Q: Which surface of the target, dihydroneopterin aldolase, does this nanobody cover?
The target sequence is: MSISVGLDDYLVHGIHGFYDREHNKPQPFNISVRVDLSSSAEDGQLGSTVDYAKLQEAIDNVVLHSSPTRLLETMAQRISEQIQDSENVKTVFVRIEKPEAPLPHPGGLPYIEYTWNR
The starting nanobody is: QVQLQESGGGLVQPGGSLRLSCAASGSTSNILFMGWYRQAPGKQREQVATINIDGYGYYADSVKGRFTISRDNAKNTVYLQMNSLKPEDTAVYYCNAYYLVSRGDLDESWGQGTQVTVSS

A model of the two together, with the target as the first chain:
Amino acid sequence: MSISVGLDDYLVHGIHGFYDREHNKPQPFNISVRVDLSSSAEDGQLGSTVDYAKLQEAIDNVVLHSSPTRLLETMAQRISEQIQDSENVKTVFVRIEKPEAPLPHPGGLPYIEYTWNR
Amino acid sequence: QVQLQESGGGLVQPGGSLRLSCAASGSTSNILFMGWYRQAPGKQREQVATINIDGYGYYADSVKGRFTISRDNAKNTVYLQMNSLKPEDTAVYYCNAYYLVSRGDLDESWGQGTQVTVSS
């Protein structure tokens, strides 16, 4: 049996970015997380180890409550690390969109997708 | 819908200290970040320090090690402790707050500013 738990399009503001000028004020990050669970560790109580609130908390801890990160990849890795410590977690997928990223020209939606597998 | 009131500015000698305060009122439960910016005559406004809801501070390089931002959530007040002041710290200091509005968007509010003058 395989169960996925997810949180899509969680908009959170934080002070992160590669350029020093990005650390002057908060910017938005739109973050989605999916977690694939196995039933092998705690059969019958899959919802008790990872729930929607814990996904939101992992995102908040990295985006709101931590020192600046330079790269979206690092941000995604840290979010995954908050989640992957539960024994029944098989896969963590993180997508981070950065709509106000400094680009040479207007338009486009920069993003990264990160996948961790046990 | 967040109103900000600064205090604590003044005249101080080089090497001296000041503590700025900024009290927030209105819809304060949604404030995620508060901070201090400064503007010297003829210069652009620059970030000095920002603090998140947990008290983690982000500082401009020019003030690291000399300035400390802190907040008292019970009073909805943020403080900037400014030590080892230099003439180049002379500016109007503005408090700001970033707060959630509906659907996760941020809005911001600014105070009117308080003058800090560092001169012998």

A: It covers two stretches of the target, one running from a strand at His13 through Ile15 and a short helix to Pro26, the other from Leu64 along a loop to Pro68. Numbering is sequential along each chain rather than by an antibody scheme. All structures and binding effects here are computed, not measured.

Q: The binder's Asp54, in CDR2, hydrogen-bonds to the target's His65 and packs against it. What happens to binding with Asp54Ala?

A: Predicted binding is roughly unchanged, so the parent sequence stays. Alanine still touches His65, while the binder's Tyr58 loses its bond to the target's Ser66 backbone and gains contact with His23. The aspartate's hydrogen bond seems dispensable in this setting.

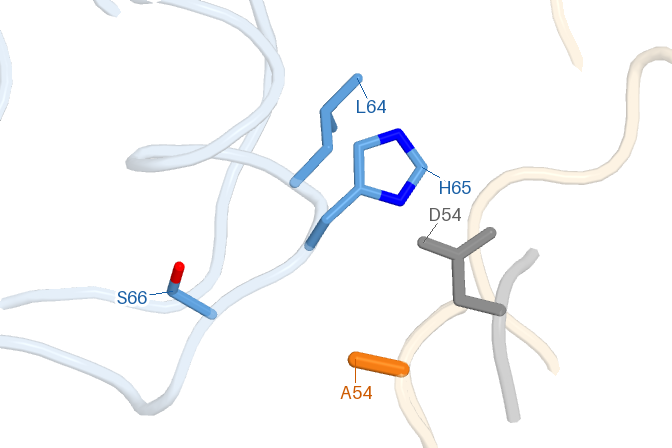
Asp54Ala beside Leu64, His65 and Ser66, with the old side chain gray, the new one orange and target residues blue. Here and below, any dashes link polar atoms that lie close in one sampled model; some don't hold up in repeat predictions, and the text doesn't count them.

Q: Tyr56, in CDR2, rests on the target's Ser67 and Pro68, while Leu100, in CDR3, has no steady contact. Is Tyr56Ile with Leu100Thr bad news for binding?

A: No, the prediction improves, and this becomes the parent sequence. Ile56 lies against Ser66 and Ser67, and Thr100 stays clear of the target. A compact branched side chain may suit that loop, but neither mutation is tested alone.

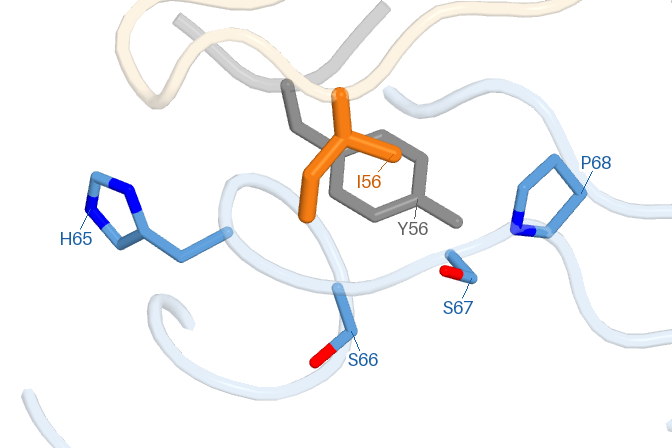
Tyr56Ile beside the target's loop from His65 to Pro68.

Q: Asp54 still bonds to and touches the target's His65. Would you expect Asp54Ala to destabilise this complex?

A: Yes, the predicted loss is large, and no reliable binding pose emerges. Asp54 stays. The same mutation was neutral before, so its effect apparently depends on the surrounding sequence.

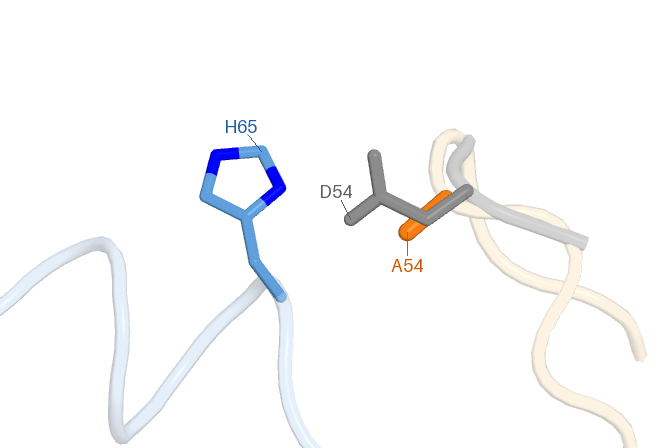
Asp54Ala near the target's His65, with the variant laid onto the earlier design's pose.

Q: Ile56 contacts the target's Ser66 and Ser67, and Tyr98, in CDR3, sits against Pro26. Is the variant with Ile56Glu and Tyr98Val a poorer binder than the parent sequence?

A: Yes, it is predicted to be far poorer, with no dependable placement, and is dropped. Putting a charge against the loop or removing the ring from Pro26 could each be costly; the pair cannot separate them.

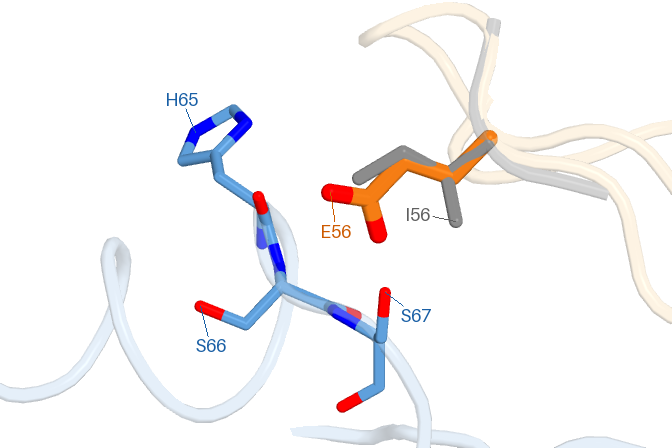
Ile56Glu near the target's His65, Ser66 and Ser67, overlaid on the earlier design's pose.

Q: Would Tyr98Arg alone, replacing that ring on the target's Pro26, be worth keeping?

A: No, predicted binding falls sharply and the pose becomes uncertain. Aromatic rings stack well on proline, which a flexible, charged arginine probably cannot match. The target's nearby Lys25 might also repel it.

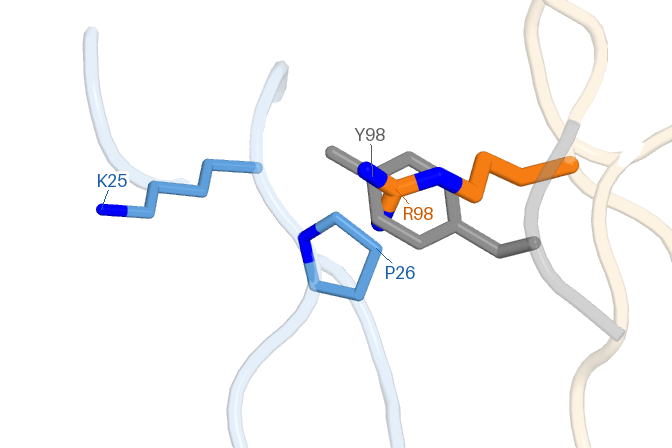
Tyr98Arg beside the target's Lys25 and Pro26.

Q: Ser102, in CDR3, has no steady target contact. How does the Ser102Arg variant bind compared with the parent sequence?

A: About equally in the model, so it is not adopted. Arginine makes no steady contact either, which likely explains the tolerance. The binder's Phe33 picks up the target's His13 and Gly14 without evident benefit.

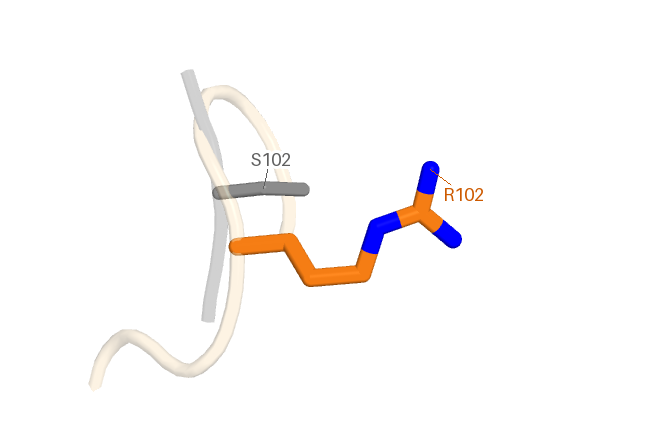
Ser102Arg, with no target residue close enough to be drawn.

Q: Leu32, in CDR1, only grazes the target's Leu64. What happens with Leu32Asp?

A: Predicted binding hardly moves, and the parent sequence stands. Asp32 has no steady contact, and the binder's Phe33 gains one with the target's Gly14. The leucine's glancing touch seems to contribute little.

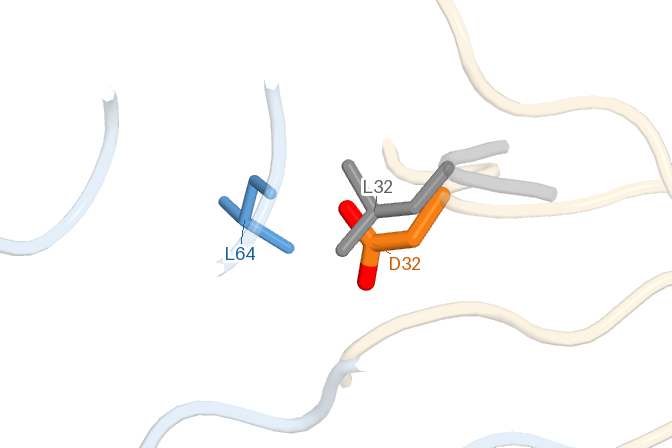
Leu32Asp near the target's Leu64.

Q: Ile56 lies on the target's Ser66 and Ser67, and Tyr58, also in CDR2, on Pro68. Is Ile56Val with Tyr58Asn bad news?

A: Yes, binding is predicted to weaken, and the pair is set aside. There is no trustworthy pose to inspect, but both side chains shrink, so lost nonpolar packing is a plausible cause.

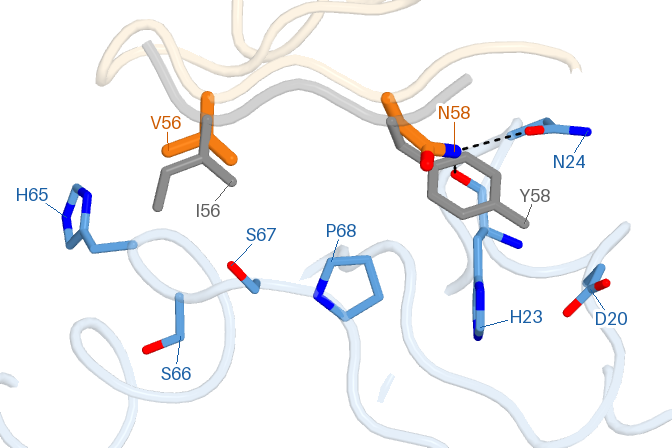
Ile56Val and Tyr58Asn with the target's Asp20, His23, Asn24 and His65 to Pro68.

Q: Leu106, in CDR3, packs against the target's His13 and Pro26. Would Leu106Asp, together with Tyr58Trp at the Pro68 contact, destabilise the complex?

A: Yes, severely in the prediction, which finds no convincing pose, so neither is kept. Tryptophan may be too bulky, or aspartate may pay heavily to shed water in a spot suited to leucine, or both.

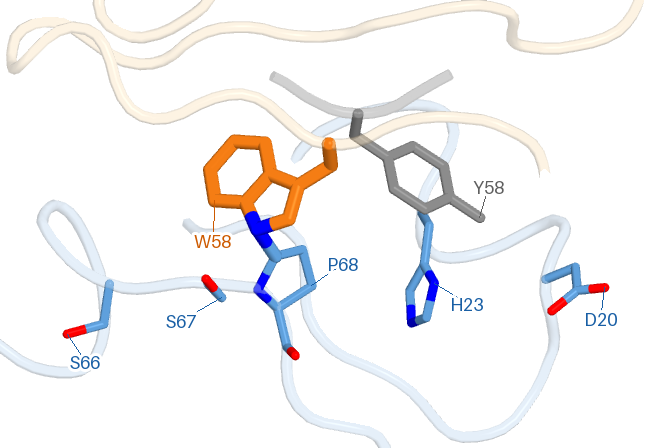
Tyr58Trp with the target's Asp20, His23, Ser66, Ser67 and Pro68.

Q: Take Leu32Asp, at the glancing contact with the target's Leu64, with Tyr58Ile, at Pro68. Is that variant a poorer binder?

A: No, it is a better predicted binder and becomes the parent sequence. Ile58 reaches both Ile15 and Pro68 on the target, and Asp32 brushes Leu64. The binder's Phe33 adds Gly14, and its Tyr98 adds Lys25. Since Leu32Asp alone was neutral, Ile58 probably makes the difference by fitting between two nonpolar side chains.

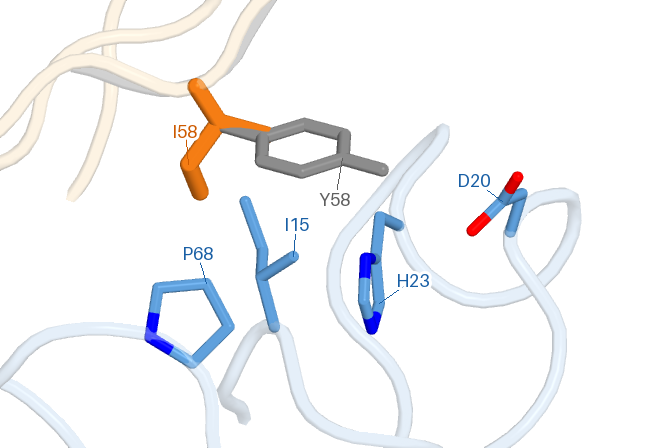
Tyr58Ile among the target's Ile15, Asp20, His23 and Pro68.

Q: The backbone of Gly104, in CDR3, hydrogen-bonds to the target's His13. Would Gly104Ala be worth adopting?

A: No, predicted binding declines. Alanine touches the target's Leu11, but the bond to His13 is gone. Glycine may permit a backbone shape that even a methyl group disturbs.

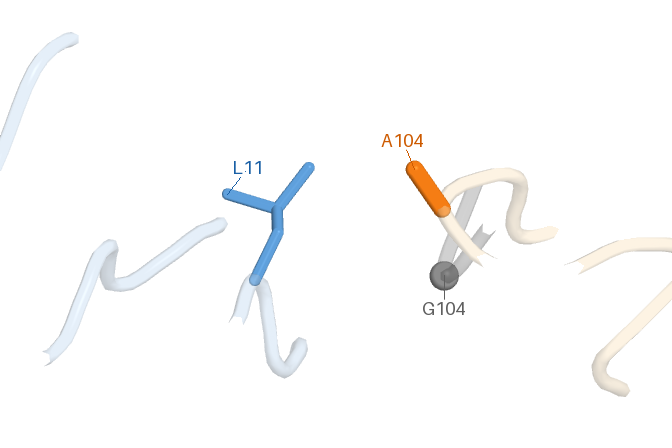
Gly104Ala beside the target's Leu11.

Q: Its neighbour Asp105 lightly touches the target's Leu11 and His13. How does the Asp105Pro variant compare?

A: It binds more weakly in the model and is rejected. Proline only skims His13, and the binder's Gly104 loses its bond to that residue. Proline's constrained backbone probably bends the loop out of position.

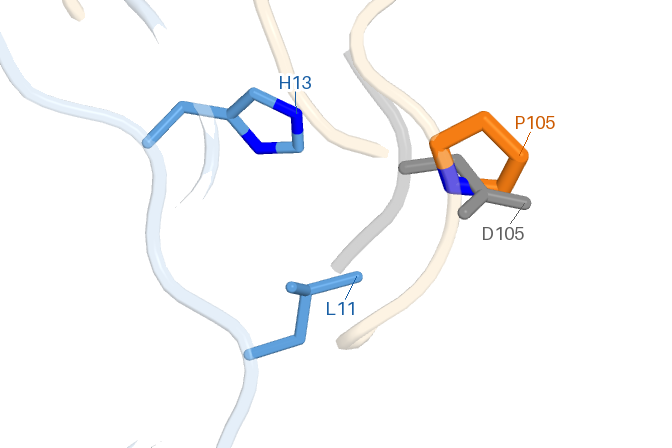
Asp105Pro beside the target's Leu11 and His13.

Q: Asn52, in CDR2, hydrogen-bonds to the backbone of the target's Leu64. What happens with Asn52Thr?

A: Predicted binding gets weaker, so Asn52 stays. Threonine scarcely meets Leu64, and the binder's Tyr98 loses contact with the target's Lys25. The shorter side chain likely cannot reach the backbone as the amide does.

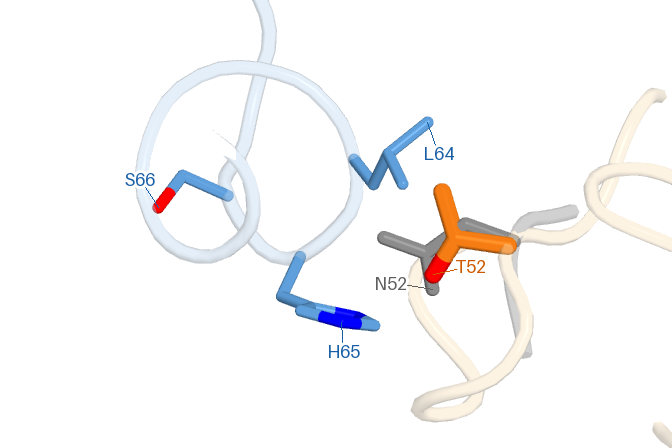
Asn52Thr beside the target's Leu64, His65 and Ser66.

Q: Phe33, in CDR1, contacts the target's Gly14, Ile15, Pro26 and Leu64. Is Phe33Leu bad news?

A: Yes, predicted binding drops steeply, leaving no well-defined pose, and Phe33 is retained. Its ring bridges both stretches of the target. Leucine is also hydrophobic but probably lacks the size and flat face to do that.

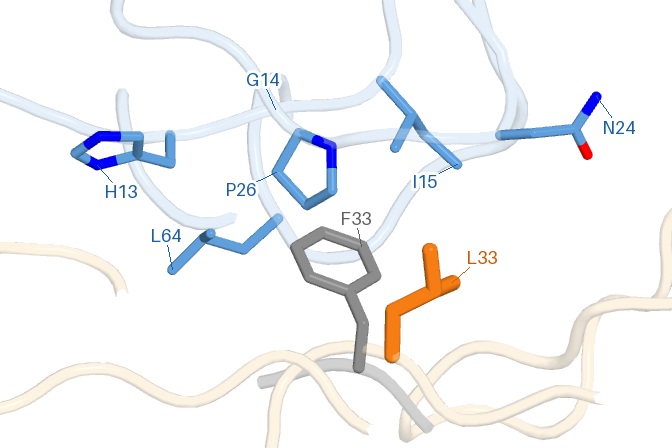
Phe33Leu with the target's His13, Gly14, Ile15, Asn24, Pro26 and Leu64.

Q: In the present parent sequence, Asp54 again bonds to and rests on the target's His65. Would Asp54Ala destabilise the complex here?

A: No, the complex is predicted to be stabilised, and this becomes the parent sequence. Ala54 keeps the His65 contact, and the binder's Asn52 gains a hydrogen bond to the target's Ser66 backbone. With Asp32 and Ile58 present, alanine may let CDR2 settle differently, though the contacts do not fully explain why one mutation gives three different outcomes.

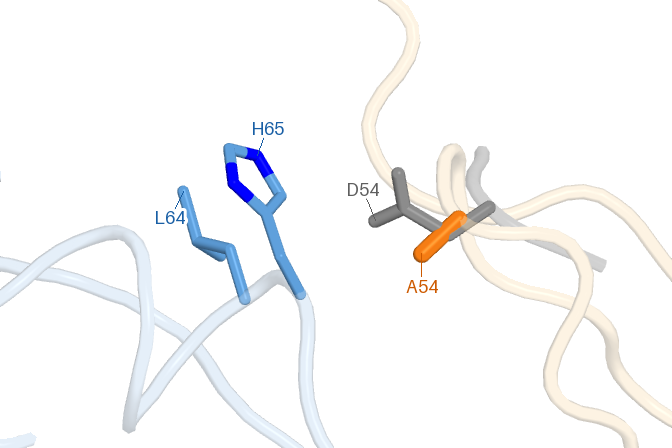
Asp54Ala beside the target's Leu64 and His65.

Q: Asn52 now bonds to the backbone of the target's Leu64 and Ser66 and touches His65. Is the Asn52Phe variant a poorer binder?

A: Yes, much poorer by prediction, with no credible pose, so it is discarded. A phenyl ring can make neither bond and probably crowds the loop. As with threonine, losing the amide appears costly.

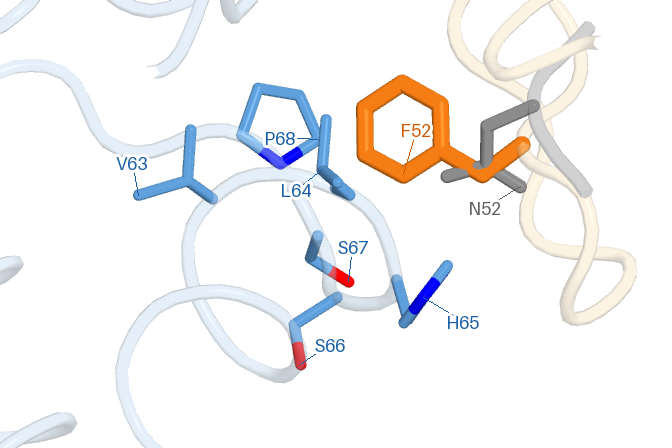
Asn52Phe against the target's Val63 to Pro68.

Q: Would Leu106Thr, replacing the leucine on the target's His13 and Pro26, be worth keeping?

A: No, computed binding declines. Threonine touches His13 and even hydrogen-bonds to it, but no longer reaches Pro26. The new bond apparently does not repay the lost packing.

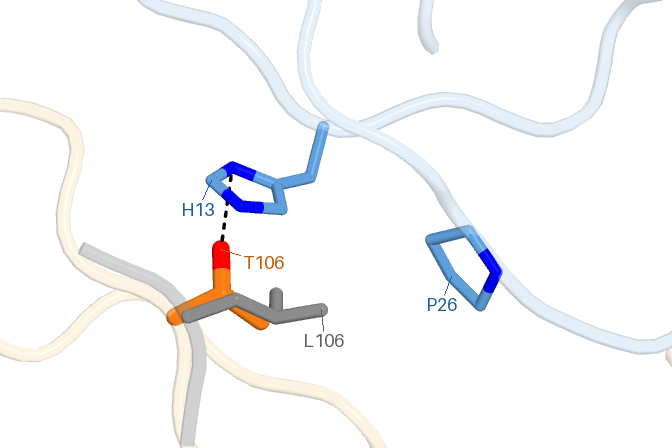
Leu106Thr with the target's His13 and Pro26.

Q: Ile58 packs on the target's Ile15 and Pro68, and Gly104 bonds to His13. How does the variant with Ile58His and Gly104Phe bind?

A: Far more weakly in the prediction, without a settled pose, so the parent sequence remains. Histidine brings polarity to a nonpolar contact, and phenylalanine brings bulk where even alanine was unfavourable. Either could be responsible.

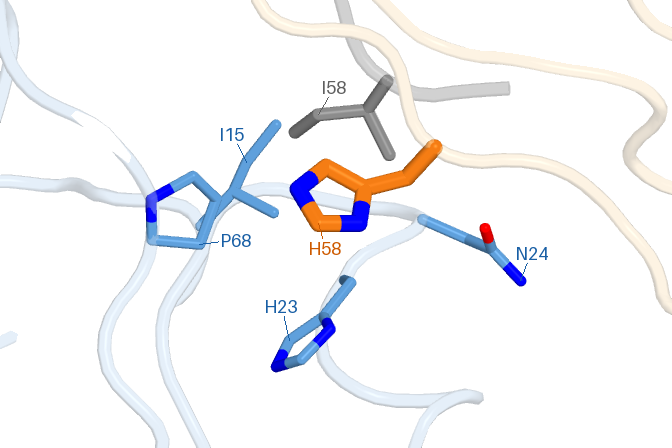
Ile58His with the target's Ile15, His23, Asn24 and Pro68.

Q: What happens with Leu106Val, at that contact with the target's His13 and Pro26?

A: Predicted binding gets weaker, and Leu106 stays. Valine touches His13 but misses Pro26, and the binder's Gly104 loses its bond to His13. Together with threonine, this suggests that leucine's length matters as well as its hydrophobicity.

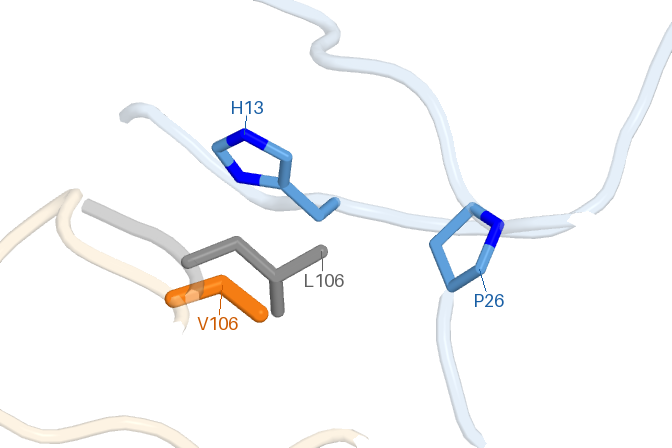
Leu106Val with the target's His13 and Pro26.

Q: Which design is best overall?

A: The one carrying Leu32Asp, Asp54Ala, Tyr56Ile, Tyr58Ile and Leu100Thr. It is predicted to bind far better than the start, with moderate confidence in the modelled interface.
Its sequence is: QVQLQESGGGLVQPGGSLRLSCAASGSTSNIDFMGWYRQAPGKQREQVATINIAGIGIYADSVKGRFTISRDNAKNTVYLQMNSLKPEDTAVYYCNAYYTVSRGDLDESWGQGTQVTVSS

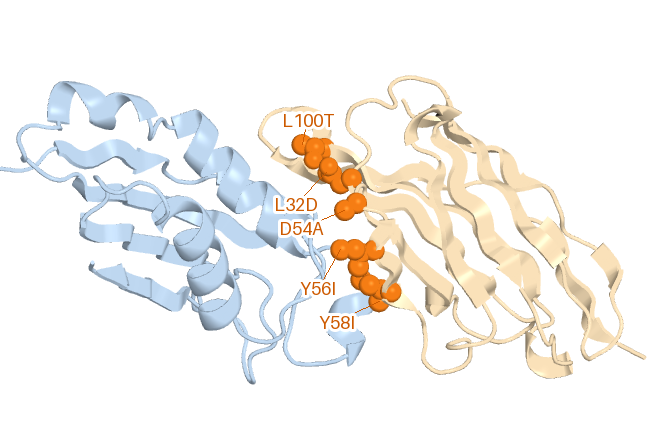
The final complex, with the target pale blue, the binder pale orange and side chains that differ from the start as orange spheres.

Q: What does this target want from a binder?

A: The predictions favour well-fitted nonpolar packing: phenylalanine at binder position 33 across the target's Gly14, Ile15, Pro26 and Leu64, tyrosine at 98 on Lys25 and Pro26, leucine at 106 spanning His13 and Pro26, and isoleucine at 58 between Ile15 and Pro68. Isoleucine at 56 also appears suitable, though it is never tested alone.

They also favour hydrogen bonds involving backbone, from the binder's Asn52 to the target's Leu64 and Ser66, and from its Gly104 to His13. The framework's Tyr37 and Gln47 bond to the target's Asn24 and His23 backbone, and its Asp61 sits near the like-charged Asp20, but these three positions are untested.

Binder positions 32 and 102 tolerate the charges tried, while alanine at 54 helps only in the final background. The predictions argue against shortening 33 or 106, replacing the amide at 52, putting arginine at 98, or constraining the loop at 104 and 105.